Target, holo-[acyl-carrier-protein] synthase from Actinomycetota: MIPVAVGTDVVEVDRIRRALDRTPTLEARVFTSDEIAYCRAAREPWQRFAARWAAKEAVIKCLGGGLPGLDPHGIEVAHLADGAPTVRLSGDVRRRAEERGIERWLVSLSHERTVATATAIALAAM

Starting minibinder: MKLKKIKLYNEDDAPTSLYYYKSKNLLIILVVIKYKKYAFYHLFLLVDGEVIFSKKIIKLKKN

The predicted pose of the binder on its target:
């Protein structure tokens, strides 16, 4: 397998906090229940939410972005047994990835007090 | 980075470059992201399709 797309997103943590505070239904529309549980287990959940927001955007960018709008709820950030992040795709997002021959995803999430970033790498057969 | 350099994505406010080397069951990937005053480096080493090592480095850029 080789890389065929890379997507990156960087987001201010406080923007995510304000968006979720301002629109109570947004959290469940964007994040899966497992993601919400993971984020809210942290003392500072906003960094975790922001990193996952960035990861969903990074995956969408790998898929050509926005047409028709891809559902970020269908992009779930999860963890392998060793704690490493991974993504699980469902619905229209999974279908779009399959159409592009994407067989594997690599993701990297990082955050500080004020900034979160994520990188998504789509891998396909040679 | 190593043998092949591919620019796979162009982001207006976060220029991103991906470099990779592939030989048989070995895949090495370096992603470089520039954003405002930061530079992000993400390294992945895969053997037989499994990530066996990864590292993230965030550096403050100096202009």
């Amino acid at each position: 397998m080789i890389p065929v797309a890379v997507g990156t997103d960087v987001v201010e943590v406080d923007r995510i906090r304000r968006a979720l505070d301002r629109t109570p239904t947004l959290e469940a529309r964007v994040f899966t229940s497992d993601e919400i549980a993971y984020c809210r287990a942290a003392r500072e959940p906003w960094q975790r939410f922001a990193a996952r927001w960035a990861a969903k955007e990074a995956v969408i960018k790998c898929l050509g972005g926005g047409l028709p709008g891809l559902d970020p709820h269908g992009i779930e950030v999860a963890h392998l047994a060793d704690g490493a992040p991974t993504v699980r795709l469902s619905g229209d997002v999974r279908r779009r990835a399959e159409e592009r021959g994407i067989e594997r995803w690599l993701v990297s999430l990082s955050h500080e007090r004020t900034v979160a970033t994520a990188t998504a790498i789509a891998l396909a057969a040679m | 980075m190593k043998l092949k350099k591919i620019k796979l994505y162009n982001e207006d406010d976060a220029p991103t470059s991906l470099y990779y080397y592939k030989s048989k069951n070995l895949l090495i990937i370096l992603v470089v992201i520039k954003y405002k005053k930061y530079a992000f480096y993400h390294l992945f080493l895969l053997v037989d399709g499994e990530v066996i090592f990864s590292k993230k480095i965030i550096k403050l850029k100096k202009n």

All structures and effects on binding described here are computed predictions, not measurements.

## Mutant 1

Does changing the binder's isoleucine 29 to lysine and phenylalanine 44 to glutamate reduce binding?

Result: Yes, predicted binding falls sharply. On neighboring binder strands, Ile29 rests against target Pro3 and Phe44 covers target Leu106 and Ile121. The mutant cannot be placed reliably, probably because charges suit this nonpolar patch poorly. The starting sequence remains the working design.

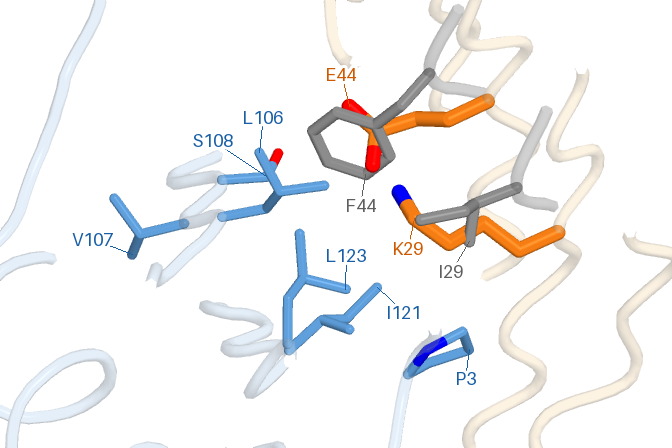
Isoleucine 29 to lysine and phenylalanine 44 to glutamate, with old side chains gray, new ones orange, and target residues including Pro3, Leu106 and Ile121 blue. Dashes in these pictures mark polar contacts in a single prediction; the text counts only contacts that most of the models share.

## Mutant 2

Where does a mutant with tyrosine 9 to histidine, isoleucine 29 to glutamate and glycine 49 to isoleucine stand against the working design?

Result: Far behind in predicted binding, with no dependable pose. Tyr9 only grazes the target, but Gly49 hydrogen-bonds through its backbone to target Arg104. A branched residue may strain that loop, and position 29 again brings a charge toward target Pro3.

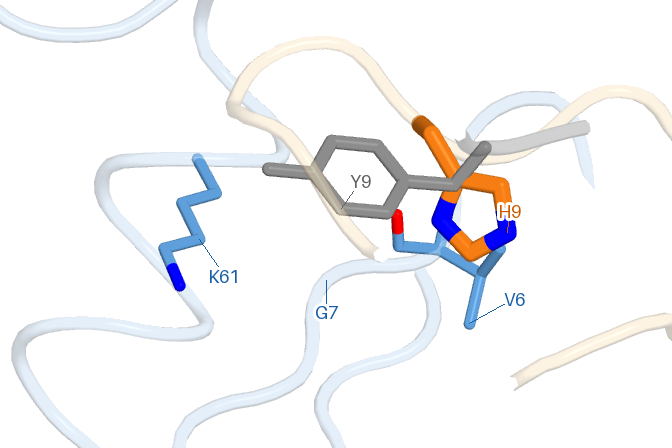
Tyrosine 9 to histidine, overlaid on the earlier pose, with target Val6, Gly7 and Lys61.

## Mutant 3

Should a binder with leucine 18 to glutamate, lysine 22 to leucine and isoleucine 58 to valine be prioritized?

Result: No, predicted binding falls. On the first strand, position 18 loses target Pro3, Val6 and Ile121, and position 22 loses target Ile2. The binder shifts, and new contacts, including Val58 against target Glu112, apparently fail to compensate.

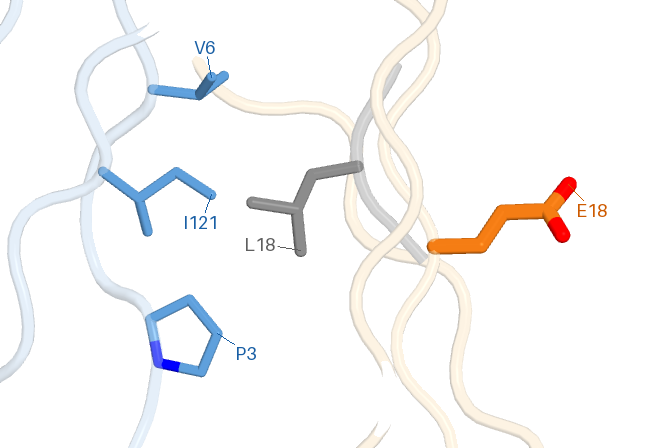
Leucine 18 to glutamate, with target Pro3, Val6 and Ile121.

## Mutant 4

Is binding preserved, improved or reduced after changing isoleucine 29 to phenylalanine and lysine 56 to proline?

Result: Improved, in the prediction. Phe29 keeps target Pro3 and also reaches Leu106 and Ile121, suggesting that the ring fills this hydrophobic patch better. Loop position 56 trades a hydrogen bond to the target's Leu109 backbone for contact with Ser110, while binder Lys7 gains a backbone bond to target Val6. Either edit could be responsible, and both enter the working design.

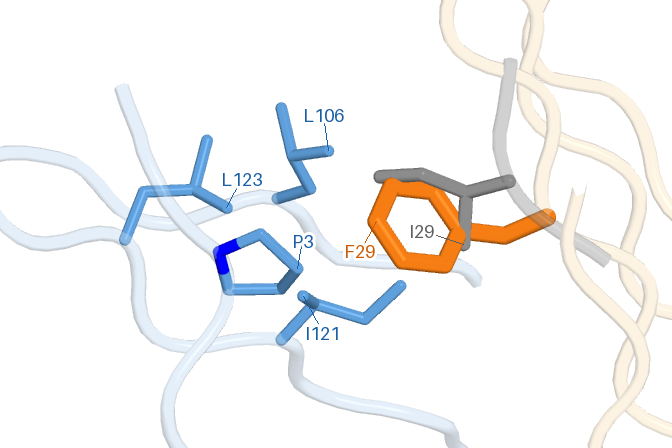
Isoleucine 29 to phenylalanine, with target Pro3, Leu106, Ile121 and Leu123.

## Mutant 5

Would histidine 42 to threonine, lysine 55 to asparagine and proline 56 to glutamate hurt how the binder sticks?

Result: Yes, they are predicted to hurt badly, leaving no credible pose. His42, on the third strand, hydrogen-bonds to target Ser110, Thr117 and Thr119, and threonine is probably too short to bridge those hydroxyls. Lys55 has no stable partner, but removing Pro56 from target Ser110 may also matter.

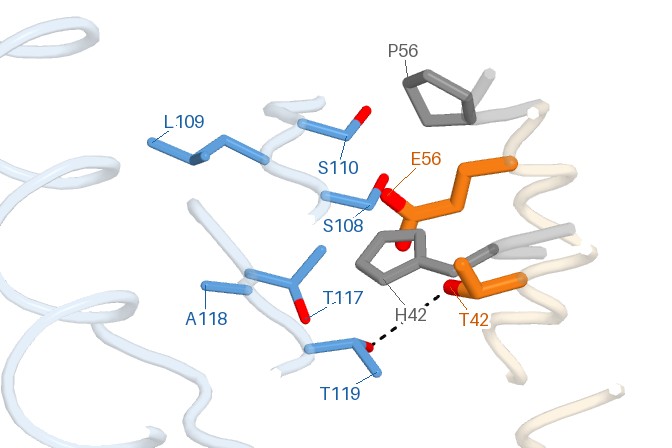
Histidine 42 to threonine and proline 56 to glutamate, with target Ser108, Ser110, Thr117 and Thr119.

## Mutant 6

Does changing tyrosine 9 to lysine, asparagine 10 to glycine and glutamate 50 to lysine reduce binding?

Result: No, predicted binding roughly holds. Asn10 and Glu50 are marginal loop contacts with little to lose. Position 9, however, gives up backbone hydrogen bonds to target Val6 and Thr8, which small gains elsewhere may offset. The edits are not kept.

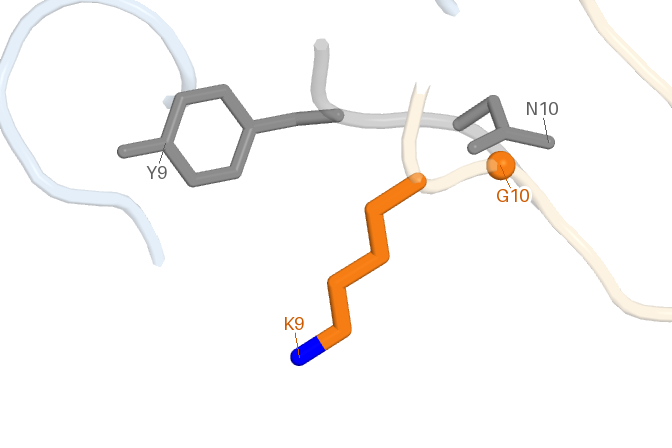
Tyrosine 9 to lysine and asparagine 10 to glycine, with the old binder overlaid on the new pose and no target residue close enough to draw.

## Mutant 7

Where does tyrosine 9 to lysine alone stand against the working design?

Result: About level in predicted binding. Position 9 again lets go of the target, as does binder Ile6, while Asn10 gains a hydrogen bond to target Thr8. In this design the loop seems able to rearrange at little cost. Tyr9 stays.

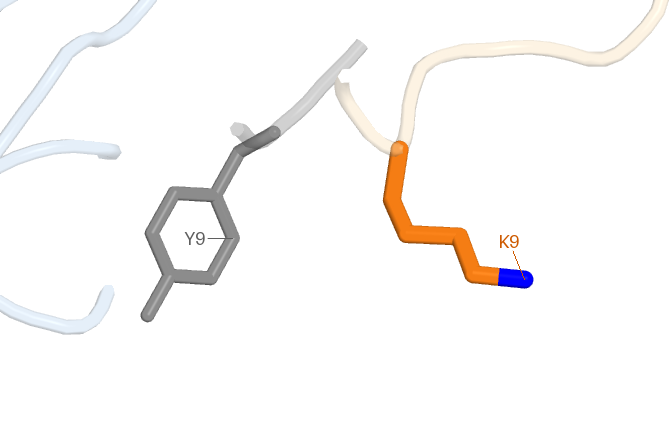
Tyrosine 9 to lysine, with the old binder overlaid on the new pose and no target residue within drawing range.

## Mutant 8

Does a binder with isoleucine 33 to leucine and tyrosine 38 to phenylalanine deserve priority?

Result: No, predicted binding drops steeply. Both strand positions keep their partners: Leu33 touches target Thr8 and adds Val10, and Phe38 still meets target Glu112 and Val115. The contacts do not explain the loss.

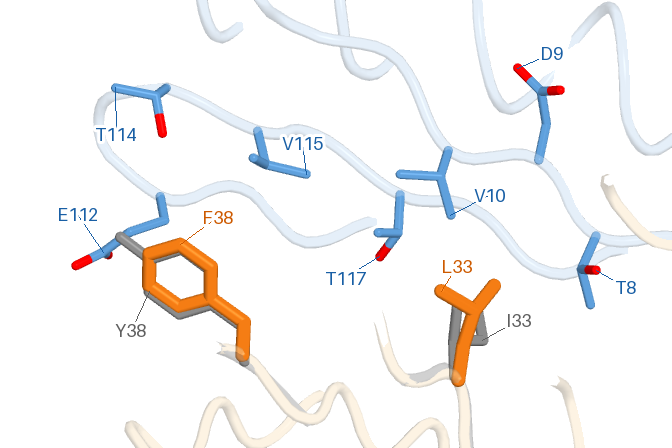
Isoleucine 33 to leucine and tyrosine 38 to phenylalanine, with target Thr8, Val10, Glu112 and Val115.

## Mutant 9

Is binding preserved, improved or reduced by leucine 18 to glycine, tyrosine 38 to leucine and phenylalanine 53 to tyrosine?

Result: Predicted binding improves. Phe53 has no lasting contact, whereas Tyr53 lies against target Gly83, Ala84 and Pro85. This added surface may outweigh the loss of target Val6 at position 18 and Val115 at position 38, though no edit is tested alone. All three join the working design.

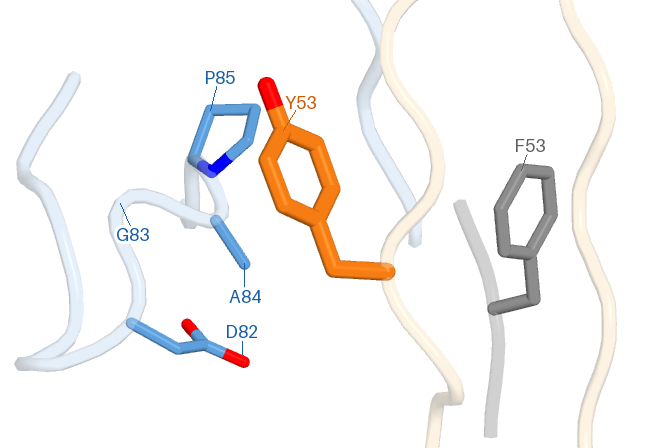
Phenylalanine 53 to tyrosine, with target Asp82, Gly83, Ala84 and Pro85.

## Mutant 10

Would leucine 8 to valine weaken the binder's hold?

Result: No, it is predicted to help greatly, and it is carried forward. Val8, in a binder loop, keeps target Val6 and adds Thr8. Elsewhere Ile6 regains target Pro3 and His42 gains hydrogen bonds to target Ser108, although Tyr9 leaves target Lys61. The shorter side chain may let the whole binder sit better on the target's strands.

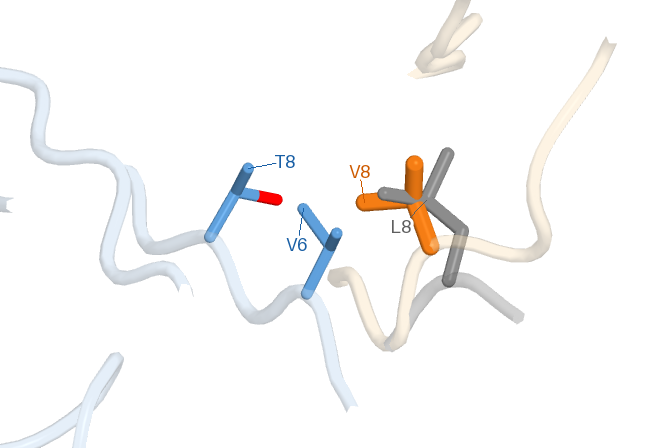
Leucine 8 to valine, with target Val6 and Thr8.

## Mutant 11

Does changing asparagine 10 to glycine, threonine 16 to leucine and serine 54 to glutamine reduce binding?

Result: Yes, modelled binding is much weaker. Position 10 stays peripheral, Leu16 now leans on target Thr8, and Gln54 hydrogen-bonds to the target backbone at Pro85 and Val107. Yet Ala14 loses target Val10, and His42 loses its bond to the target's Ser108 backbone. The new contacts may come at the expense of overall fit.

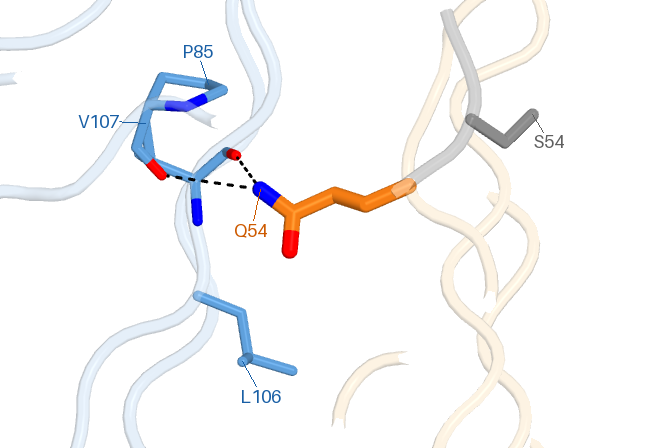
Serine 54 to glutamine, with target Pro85, Leu106 and Val107.

## Mutant 12

Where does tyrosine 9 to lysine stand against the present working design?

Result: Behind it in predicted binding. Lys9 keeps the backbone bonds to target Val6 and Thr8 and touches Lys61, but His42 loses its bonds to target Ser108 and its contact with Leu109. The Ser108 bonds arrived with Val8, so this once neutral edit may now have more to disturb.

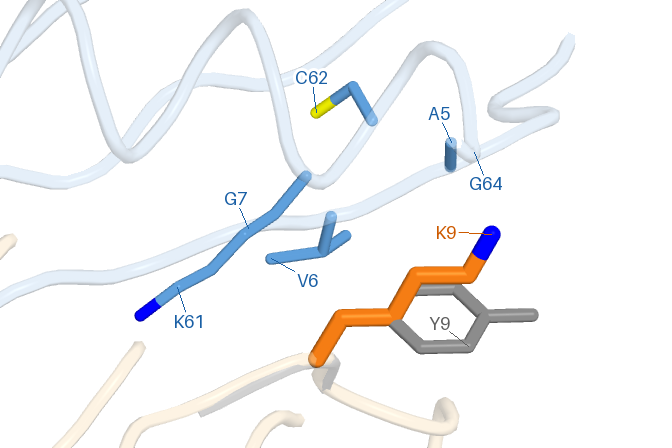
Tyrosine 9 to lysine, with target Val6, Gly7 and Lys61.

## Mutant 13

Should glutamate 11 to proline with threonine 16 to leucine be prioritized?

Result: No, expected binding falls a long way. Pro11 still touches target Lys61 but cannot form glutamate's salt bridge. Leu16 settles against target Thr8 while binder Val8 and Tyr9 lose their hold on it, which suggests crowding.

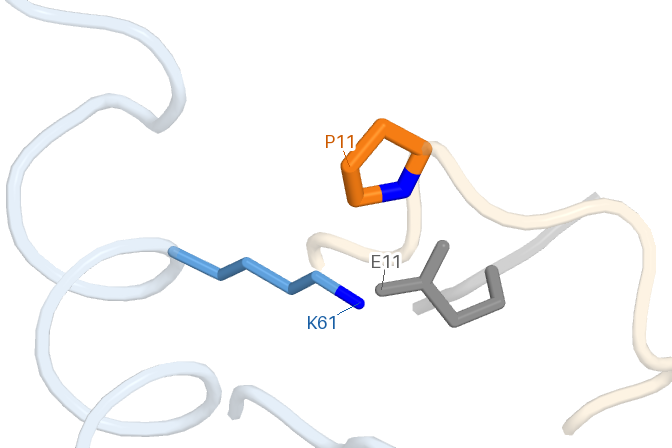
Glutamate 11 to proline, with target Lys61 and the old binder overlaid on the new pose.

## Mutant 14

Is binding preserved, improved or reduced following lysine 22 to tyrosine, valine 31 to histidine and lysine 36 to asparagine?

Result: Greatly reduced in the prediction, with the binder's placement left uncertain. Val31 sits against target Thr119, where a larger, polar histidine may not fit. Asparagine also cannot replace Lys36's salt bridge to target Glu12, and Lys22's contact with target Met126 may suffer.

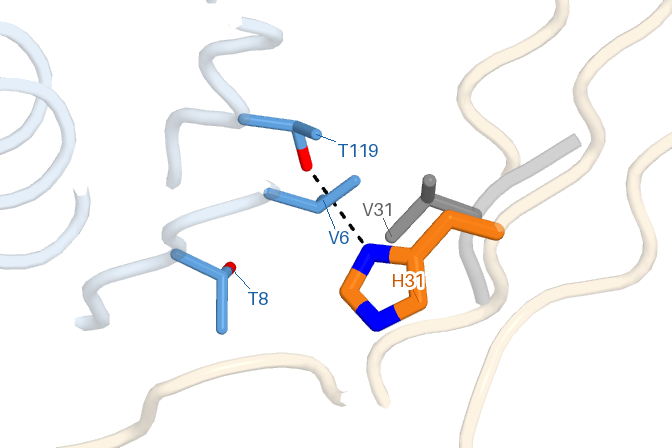
Valine 31 to histidine, with target Val6, Thr8 and Thr119.

## Mutant 15

Would tyrosine 9 to tryptophan, lysine 22 to glutamate and phenylalanine 40 to valine hurt binding?

Result: Yes, they are predicted to hurt. Phe40 spans target Glu112, Val115 and Thr117, whereas valine only brushes Ser110 and Thr117. Glu22 loses target Met126, while Trp9 retains the backbone bonds. Reduced coverage of the target is a plausible cause.

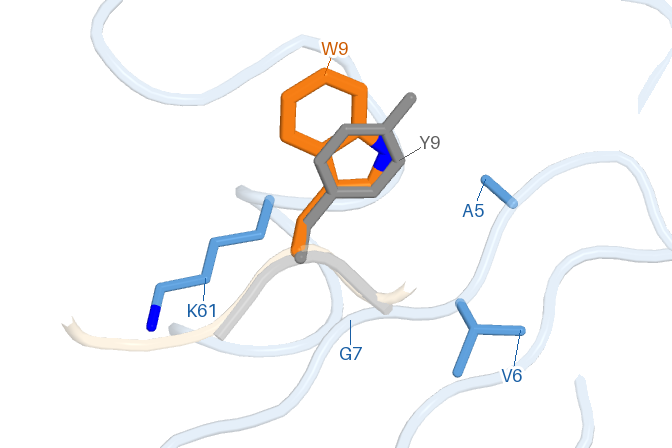
Tyrosine 9 to tryptophan, with target Ala5, Val6, Gly7 and Lys61.

## Mutant 16

Does changing phenylalanine 29 to valine, tyrosine 35 to histidine and tyrosine 53 to histidine reduce binding?

Result: Yes, computed binding falls heavily. Val29 reaches only Ile121 of the target's hydrophobic patch. His35 keeps target Val10 but loses Val115 and the hydrogen bond to Glu12, and His53 leaves target Gly83 through Pro85. Each smaller side chain covers less, so all may contribute.

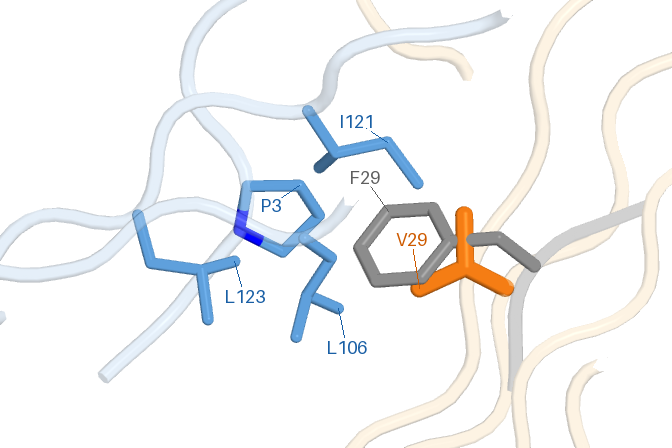
Phenylalanine 29 to valine, with target Pro3, Leu106, Ile121 and Leu123.

## Mutant 17

Where does glutamate 11 to proline alone stand against the working design?

Result: About level in predicted binding, and it is not kept. Proline rests on target Asp9 and removes both a salt bridge to target Lys61 and a likely repulsion from Asp9, effects that may cancel. This points to Leu16, alone or combined with Pro11, as the liability in mutant 13.

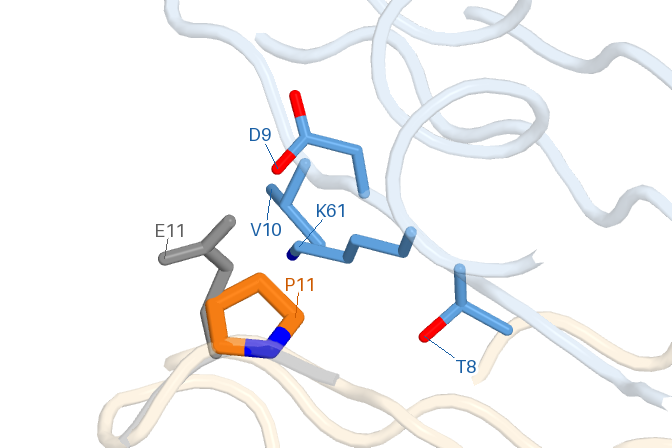
Glutamate 11 to proline, with target Thr8, Asp9, Val10 and Lys61.

## What the predictions favor

The best design is mutant 10, predicted to bind far better than the start. It carries leucine 8 to valine, leucine 18 to glycine, isoleucine 29 to phenylalanine, tyrosine 38 to leucine, phenylalanine 53 to tyrosine and lysine 56 to proline.

Final sequence: MKLKKIKVYNEDDAPTSGYYYKSKNLLIFLVVIKYKKLAFYHLFLLVDGEVIYSKPIIKLKKN

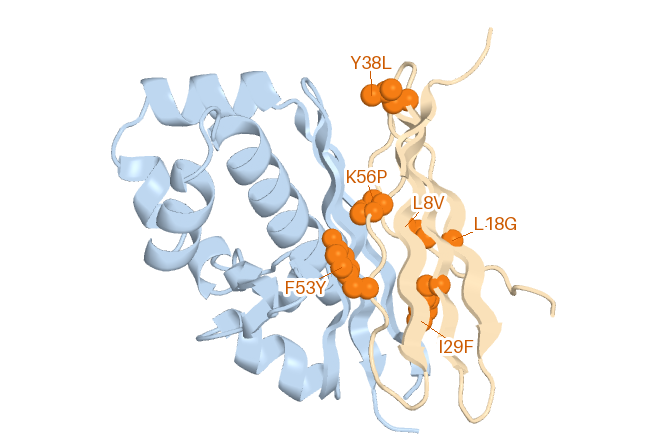
The final complex, with the target pale blue, the binder pale orange and side chains that differ from the start as orange spheres.

The predictions favor a binder that matches the changing chemistry across the target's strands. The nonpolar patch around target Pro3, Leu106 and Ile121 suits large hydrophobic side chains, here Phe29 and Phe44. The hydroxyls of target Ser108, Ser110, Thr117 and Thr119 suit the hydrogen-bonding ring of His42, with compact Val31 nearby. Binder Tyr35 and Phe40 provide aromatic cover around target Val115, and Lys36 pairs with target Glu12.

In the binder's loops, the clearest preference is for valine over leucine at position 8, beside Tyr9's backbone bonds to target Val6 and Thr8. Tyr53 and Pro56 extend the interface, though their support comes from combined edits.

The predictions disfavor designs with charges at binder positions 29 and 44, smaller residues replacing the rings at 29, 35, 40, 42 and 53, or extra bulk at 16 and 31, all judged from grouped edits. Even conservative changes can be costly, as at 33 and 38 together, and an edit tolerated in one design may set back the next.